Nanobody design against a DUF3168 domain-containing protein

The target is a DUF3168 domain-containing protein from Nitratidesulfovibrio.

Target sequence: MSGVDFEQVMQAALAADAGVAGIVSRRIFPLSAPKGAPLPFITYQRVSGAPEAVLDGDAPCERISIQIDAWAKTYAEAKRLAKAVRGVMTGAEFAAELDEDRDLSDEEARVCRVSMDFIVWA

Starting nanobody, numbered sequentially along its chain: QVQLVETGGGLVQAGGSLRLSCAASGSTSSLRTMGWFRQAPGKEREFVATILWKAGYTYYADSVKGRFTISRDNGKNMVYLQMHSLKPEDTAIYYCAAGERIISLFRRSELYWGQGTQVTVSS

Structure prediction before any mutation:
Amino acid sequence: MSGVDFEQVMQAALAADAGVAGIVSRRIFPLSAPKGAPLPFITYQRVSGAPEAVLDGDAPCERISIQIDAWAKTYAEAKRLAKAVRGVMTGAEFAAELDEDRDLSDEEARVCRVSMDFIVWA
Amino acid sequence: QVQLVETGGGLVQAGGSLRLSCAASGSTSSLRTMGWFRQAPGKEREFVATILWKAGYTYYADSVKGRFTISRDNGKNMVYLQMHSLKPEDTAIYYCAAGERIISLFRRSELYWGQGTQVTVSS
């Protein structure tokens, strides 16, 4: 029996955002994109999750570390997609903290990636 | 403040169906999600299903996927849980919950809660 899966709810929220969906449609994948998936797309993965003590004795909050990558053919497209993702994650819905980001490219594959590490307290 | 009132609980035989309803009132324009949790005797309250206001996306616990359907009316004030193929393991008090942020689903003290409605599935 599982509780609420943060990654699945996050994926649904990203897919529901007009800014994100306008760029990637439904191409938001766990871990890696399926073979042949067209750019641009988003991948995500949980990096860690640990309980944290709460001040007033409620259920422990969890520190969730999520990596979200924005993949595109060009740097400008990847940055635009990353900005849309960051808007959803750091906005009111999740109030995530952007821990760091990295601009990456693979010249052989002709792909640009902006990798973002978010911290969510849940 | 938001008030939630559940209806539709009851006693049903295994394999049967029930439809739960939740009416939201008060400051409902700020709501971003509504959903259902349940608590069986001696167990912790567990997630069942939620619907997100934006685009109407739905999400289900694995144990109910394919058997339960969450929906809302267009006015955003009513949420329903249609339950089919009920099992004795579904016996619980079912609570409607509402959140002003999606992250509230993971911070249960931030959720508004109804009083609960009993669902009992006999074998």

All structures and binding outcomes here are computer predictions, not measurements.

1. Q: What does the swap R107W do in the nanobody's CDR3?
A: Predicted affinity falls. R107 hydrogen-bonds to the backbone of target W121 and rests against A122, whereas the variant cannot be placed reliably on the target. A rigid indole may be unable to reproduce arginine's flexible reach. The starting design remains the running best.

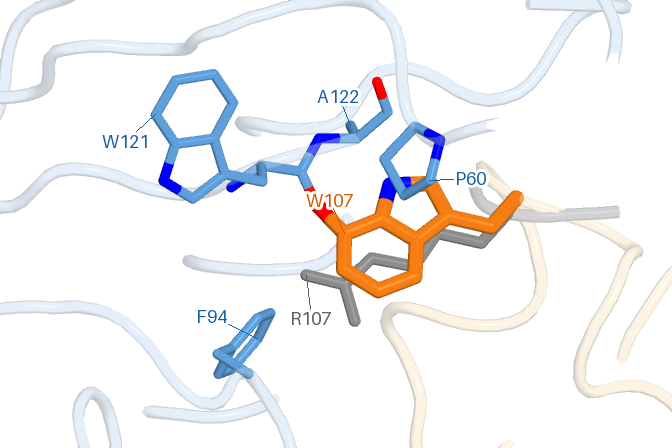
R107W beside target P60, F94, W121 and A122, with the old side chain gray, the new one orange and target residues blue. Here and below, any dashes link polar atoms that lie close in one sampled model; the discussion ignores those that don't recur across predictions.

2. Q: How does L52Y+Y59P+L105F+F106Y, spanning CDR2 and CDR3, compare?
A: It ranks lower and is dropped. Originally, binder Y59 and F106 both lie against target V4, D5 and V9, and Y59 hydrogen-bonds to the D5 backbone, while binder L52 and L105 only graze the surface. With four swaps and no dependable pose, the cause cannot be isolated.

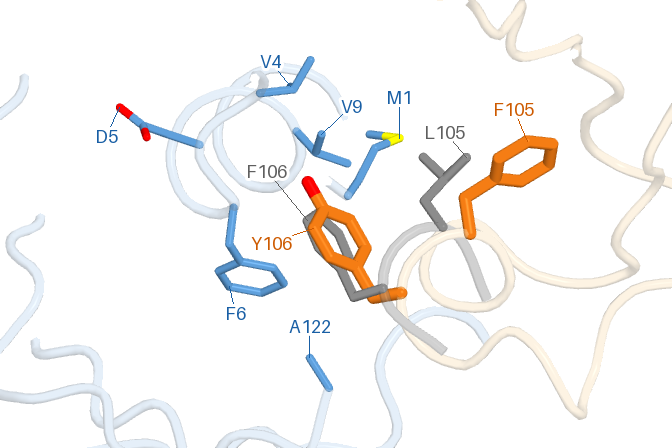
F106Y and L105F near target M1, V4, D5, F6, V9 and A122.

3. Q: What about L105V alone, in CDR3?
A: This variant is inferior by the score, so leucine stays. Binder L105 only brushes target V4, yet shortening it leaves the pose uncertain. So faint a contact does not explain the loss.

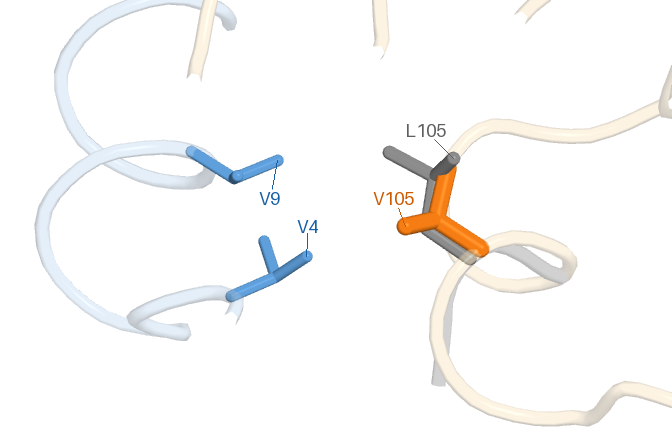
L105V with target V4 and V9.

4. Q: What follows from K54M in CDR2?
A: Predicted affinity rises, making this the running best. K54 touches target A16 and forms a salt bridge with D17. Methionine gives up the bridge and lies against both A13 and A16, while binder Y57 loses its A16 contact. This alanine-rich helix face seems to suit a nonpolar side chain.

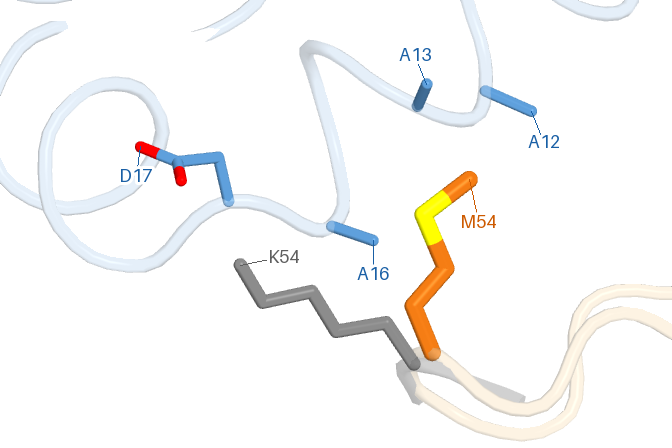
K54M beside target A12, A13, A16 and D17.

5. Q: How does R32E+I102P, in CDR1 and CDR3, fare?
A: It ranks far lower, lacks a reliable pose and is discarded. In the running best, target E93 forms a salt bridge with binder R32 and a backbone-to-backbone hydrogen bond with binder I102. Glutamate could repel E93, and proline has no backbone NH to donate, so either swap might be responsible.

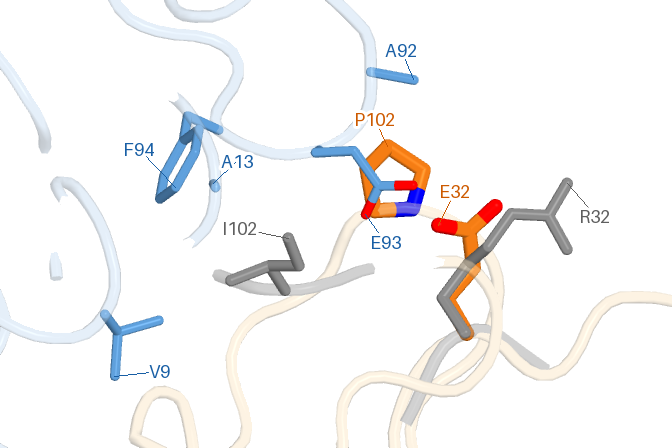
I102P and R32E laid onto the earlier pose, with target V9, A13, A92, E93 and F94.

6. Q: What happens with R101N in CDR3?
A: Predicted affinity falls sharply, and arginine is retained. R101 lies along target A92 and E93, but the variant has no trustworthy placement. Short, neutral asparagine may lack the reach or charge that suits this acidic spot.

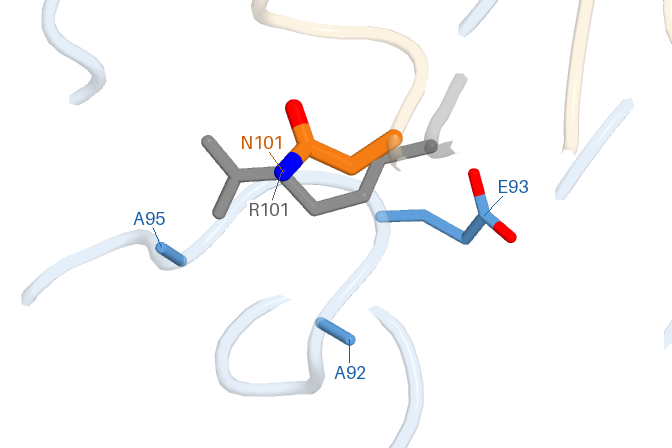
R101N near target A92, E93 and A95.

7. Q: Where does F106L, also in CDR3, rank?
A: It ranks lower, so phenylalanine stays. F106 covers target V4, D5, F6 and V9; leucine loses D5 and V9 and picks up A122. Binder I102 and I103 gain packing, but I103 loses its backbone hydrogen bond with target E93. The broad ring probably fills this patch better.

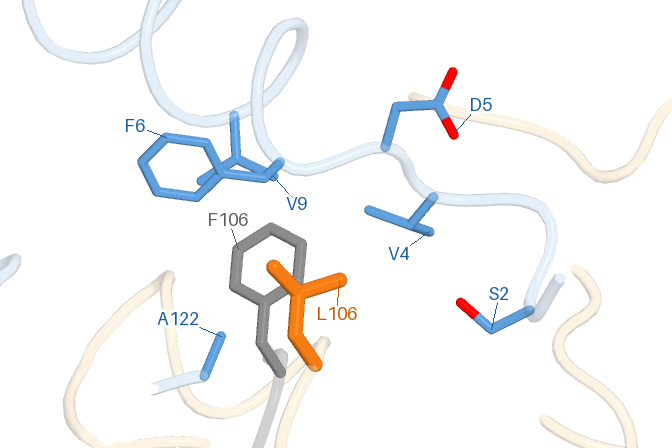
F106L among target S2, V4, D5, F6, V9 and A122.

8. Q: What is the effect of the CDR3 pair R101V+I103N?
A: The variant is far inferior by the score and is set aside, with no dependable pose. Binder I103 sits against target F6, F94 and V120, a hydrophobic cluster unlikely to welcome asparagine. However, the arginine beside target A92 and E93 is also gone, and replacing that alone is costly in variant 6.

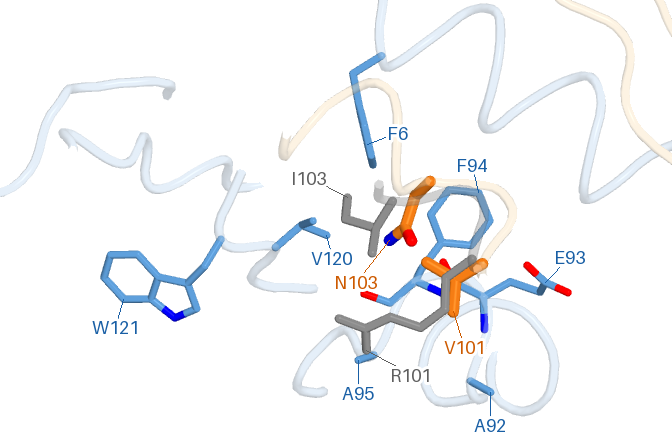
I103N and R101V laid onto the earlier pose, near target F6, A92, E93, F94 and V120.

9. Q: What does Y59G do in CDR2?
A: It ranks higher and becomes the running best. Y59 contacts target V4, D5 and Q8 and hydrogen-bonds to the D5 backbone, whereas glycine hardly reaches V4. Binder F47 and F106 gain target M1 while losing G3 and V4 respectively, and binder M54 loses target A16. The contacts offer no clear explanation, though removing the ring may let the target's N-terminus settle differently.

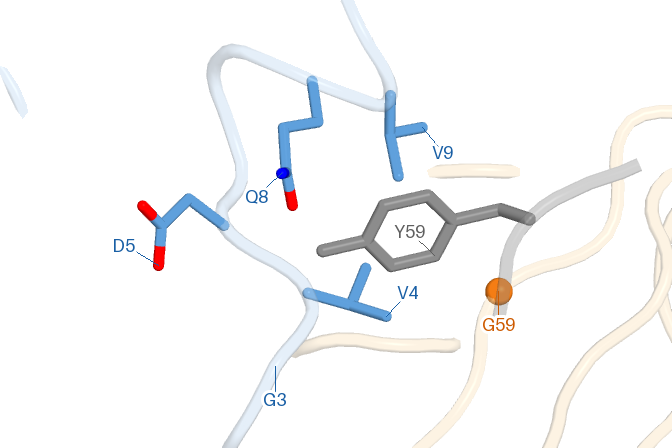
Y59G with target G3, V4, D5, Q8 and V9.

10. Q: How does Y57F+L105I, in CDR2 and CDR3, perform?
A: It is superior by the score, and both swaps carry forward. Y57 touches target V9 and A12; without the hydroxyl, the ring also reaches V4 and Q8. I105 rests on target M1, which leucine only skims. Elsewhere, binder I103 trades packing on target V120 for E93, and binder R107 loses target A122. Closer nonpolar packing may help, but neither swap is tested alone.

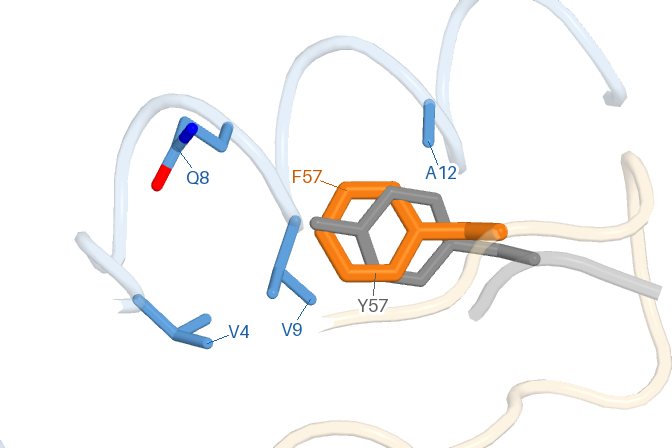
Y57F beside target V4, Q8, V9 and A12.

11. Q: What comes of L52M+M54F+A55S+I102A, across CDR2 and CDR3?
A: Predicted affinity rises, and all four join the running best. M52 and S55 firm up marginal contacts with target V9 and A12 respectively. F54 extends beyond target A13 and A16 to D17 and E93. A102 gives up isoleucine's contact with target F94 but pairs backbone to backbone with E93, although binder R32, R101 and I103 stop packing against E93. Fuller coverage of the helix may contribute, but the credit belongs to the set.

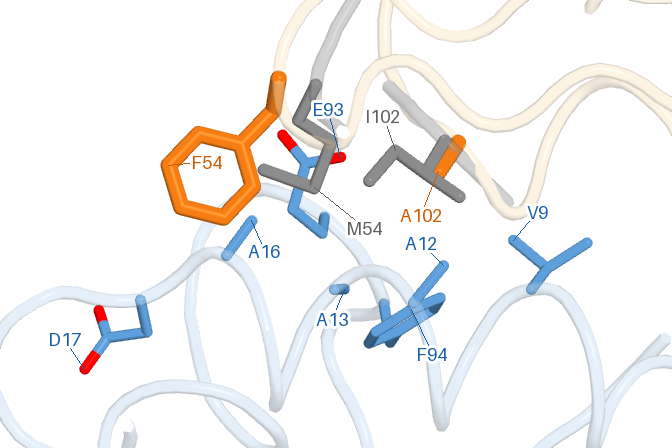
I102A and M54F with target V9, A12, A13, A16, D17, E93 and F94.

12. Q: What does G59K change in CDR2?
A: Predicted affinity falls steeply, so glycine stays. Where G59 just grazes target V4, lysine contacts P60 and A122 and hydrogen-bonds to their backbones in a shifted pose. Binder F47, M52 and F54 lose target M1, V9 and D17 respectively. The new bonds apparently cannot repay that disruption.

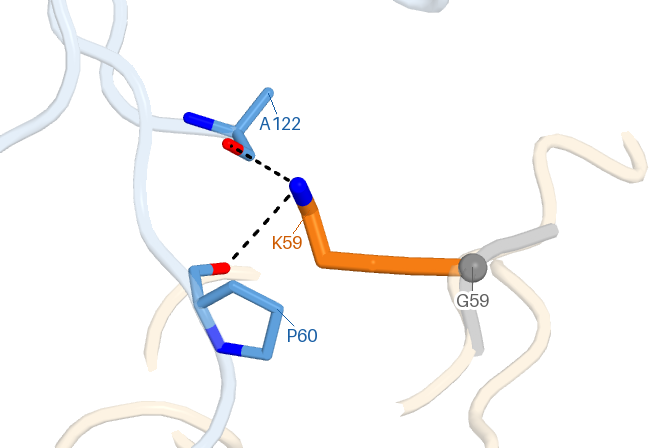
G59K near target P60 and A122, with the old binder laid onto the new pose.

13. Q: How does R32W+F54I+R101K+I103L, involving all three CDRs, compare?
A: It ranks far lower and is not kept. W32 touches target E93 but cannot form arginine's salt bridge. I54 holds none of phenylalanine's contacts steadily, and K101, like R101 here, is only marginally in touch. L103 keeps target F6 and F94 but loses V120, A122 and the backbone bond with E93. Any of these losses could matter.

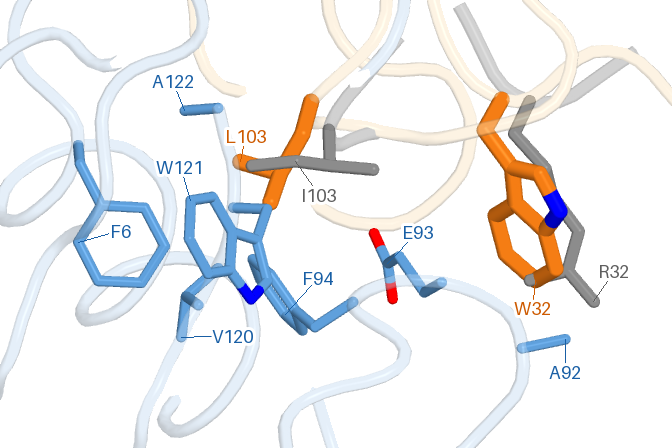
I103L and R32W near target F6, E93, F94, V120 and A122.

14. Q: What about S55Y+A102V, in CDR2 and CDR3?
A: The pair is far inferior by the score, leaving the running best unchanged. Y55 contacts target A16 in place of serine's A12. V102 adds target V9 and F94 and still hydrogen-bonds to E93, but no longer backbone to backbone. Binder R32 and R101 regain packing against target E93, while binder F54 loses target D17 and E93. Added bulk at either position may displace its neighbors.

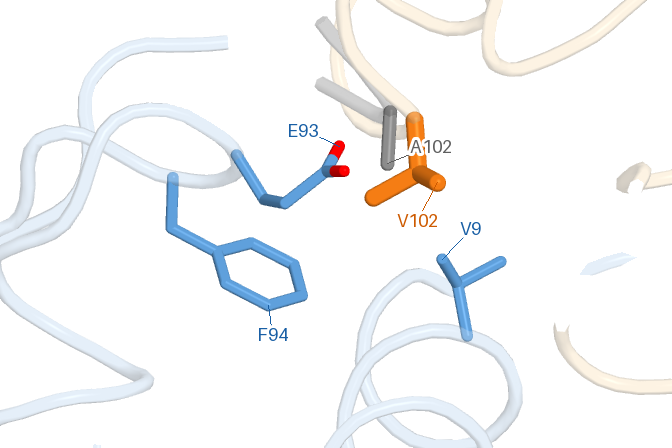
A102V with target V9, E93 and F94.

15. Q: Where does G59D in CDR2 rank?
A: It ranks far lower, and glycine is retained. Aspartate replaces a glancing contact at target V4 with a hydrogen bond to the D5 backbone. Binder F47 moves from target M1 to G3, and binder F54 trades target D17 and E93 for A12. As with the other residues tried here, a side chain may disturb the surrounding fit.

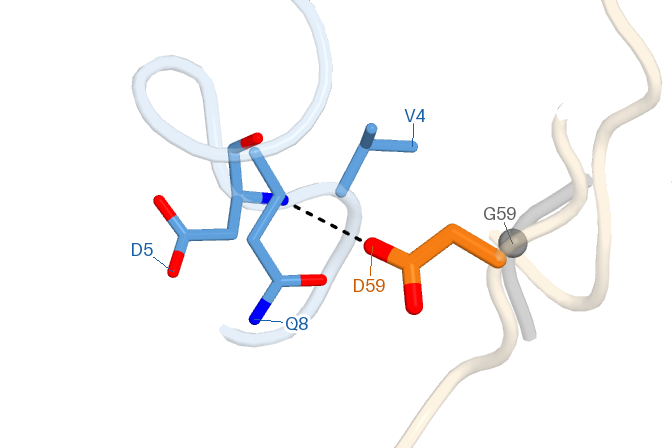
G59D beside target V4, D5 and Q8.

The overall best is variant 11, which carries L52M+K54F+A55S+Y57F+Y59G+I102A+L105I relative to the start. Its predicted affinity is far higher, and its interface is modelled with confidence.

Final sequence: QVQLVETGGGLVQAGGSLRLSCAASGSTSSLRTMGWFRQAPGKEREFVATIMWFSGFTGYADSVKGRFTISRDNGKNMVYLQMHSLKPEDTAIYYCAAGERAISIFRRSELYWGQGTQVTVSS

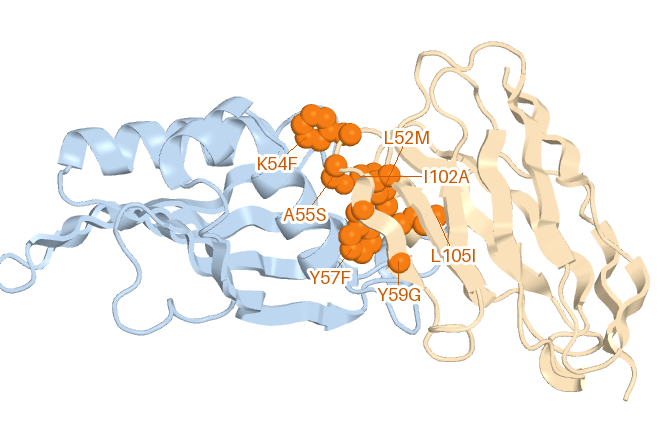
The final complex, with the target pale blue, the binder pale orange and side chains that differ from the start as orange spheres.

The predictions favor a binder that covers the target's N-terminal helix with largely nonpolar side chains. In the best design, binder F57 and F106 lie around target V4 and V9, binder F54 covers target A13 and A16, and binder F47 and I105 meet target M1. Single swaps support an aromatic ring over leucine at 106, methionine over lysine at 54, and something longer than valine at 105.

The other anchor is the region around target E93. Binder R32 supplies a salt bridge, A102 and I103 supply backbone hydrogen bonds, and I103 also fits against target F6, F94 and V120. The evidence for these side chains, and for a small one at 55, comes only from combined swaps. Arginine is favored over the replacements tried at binder 101 and at 107, where it bonds to the target W121 backbone.

The predictions also favor glycine at binder 59, and weigh strongly against either charge there. They suggest avoiding an acid at 32, proline at 102, a polar residue at 103, and new hydrogen bonds that come at the expense of the surrounding packing.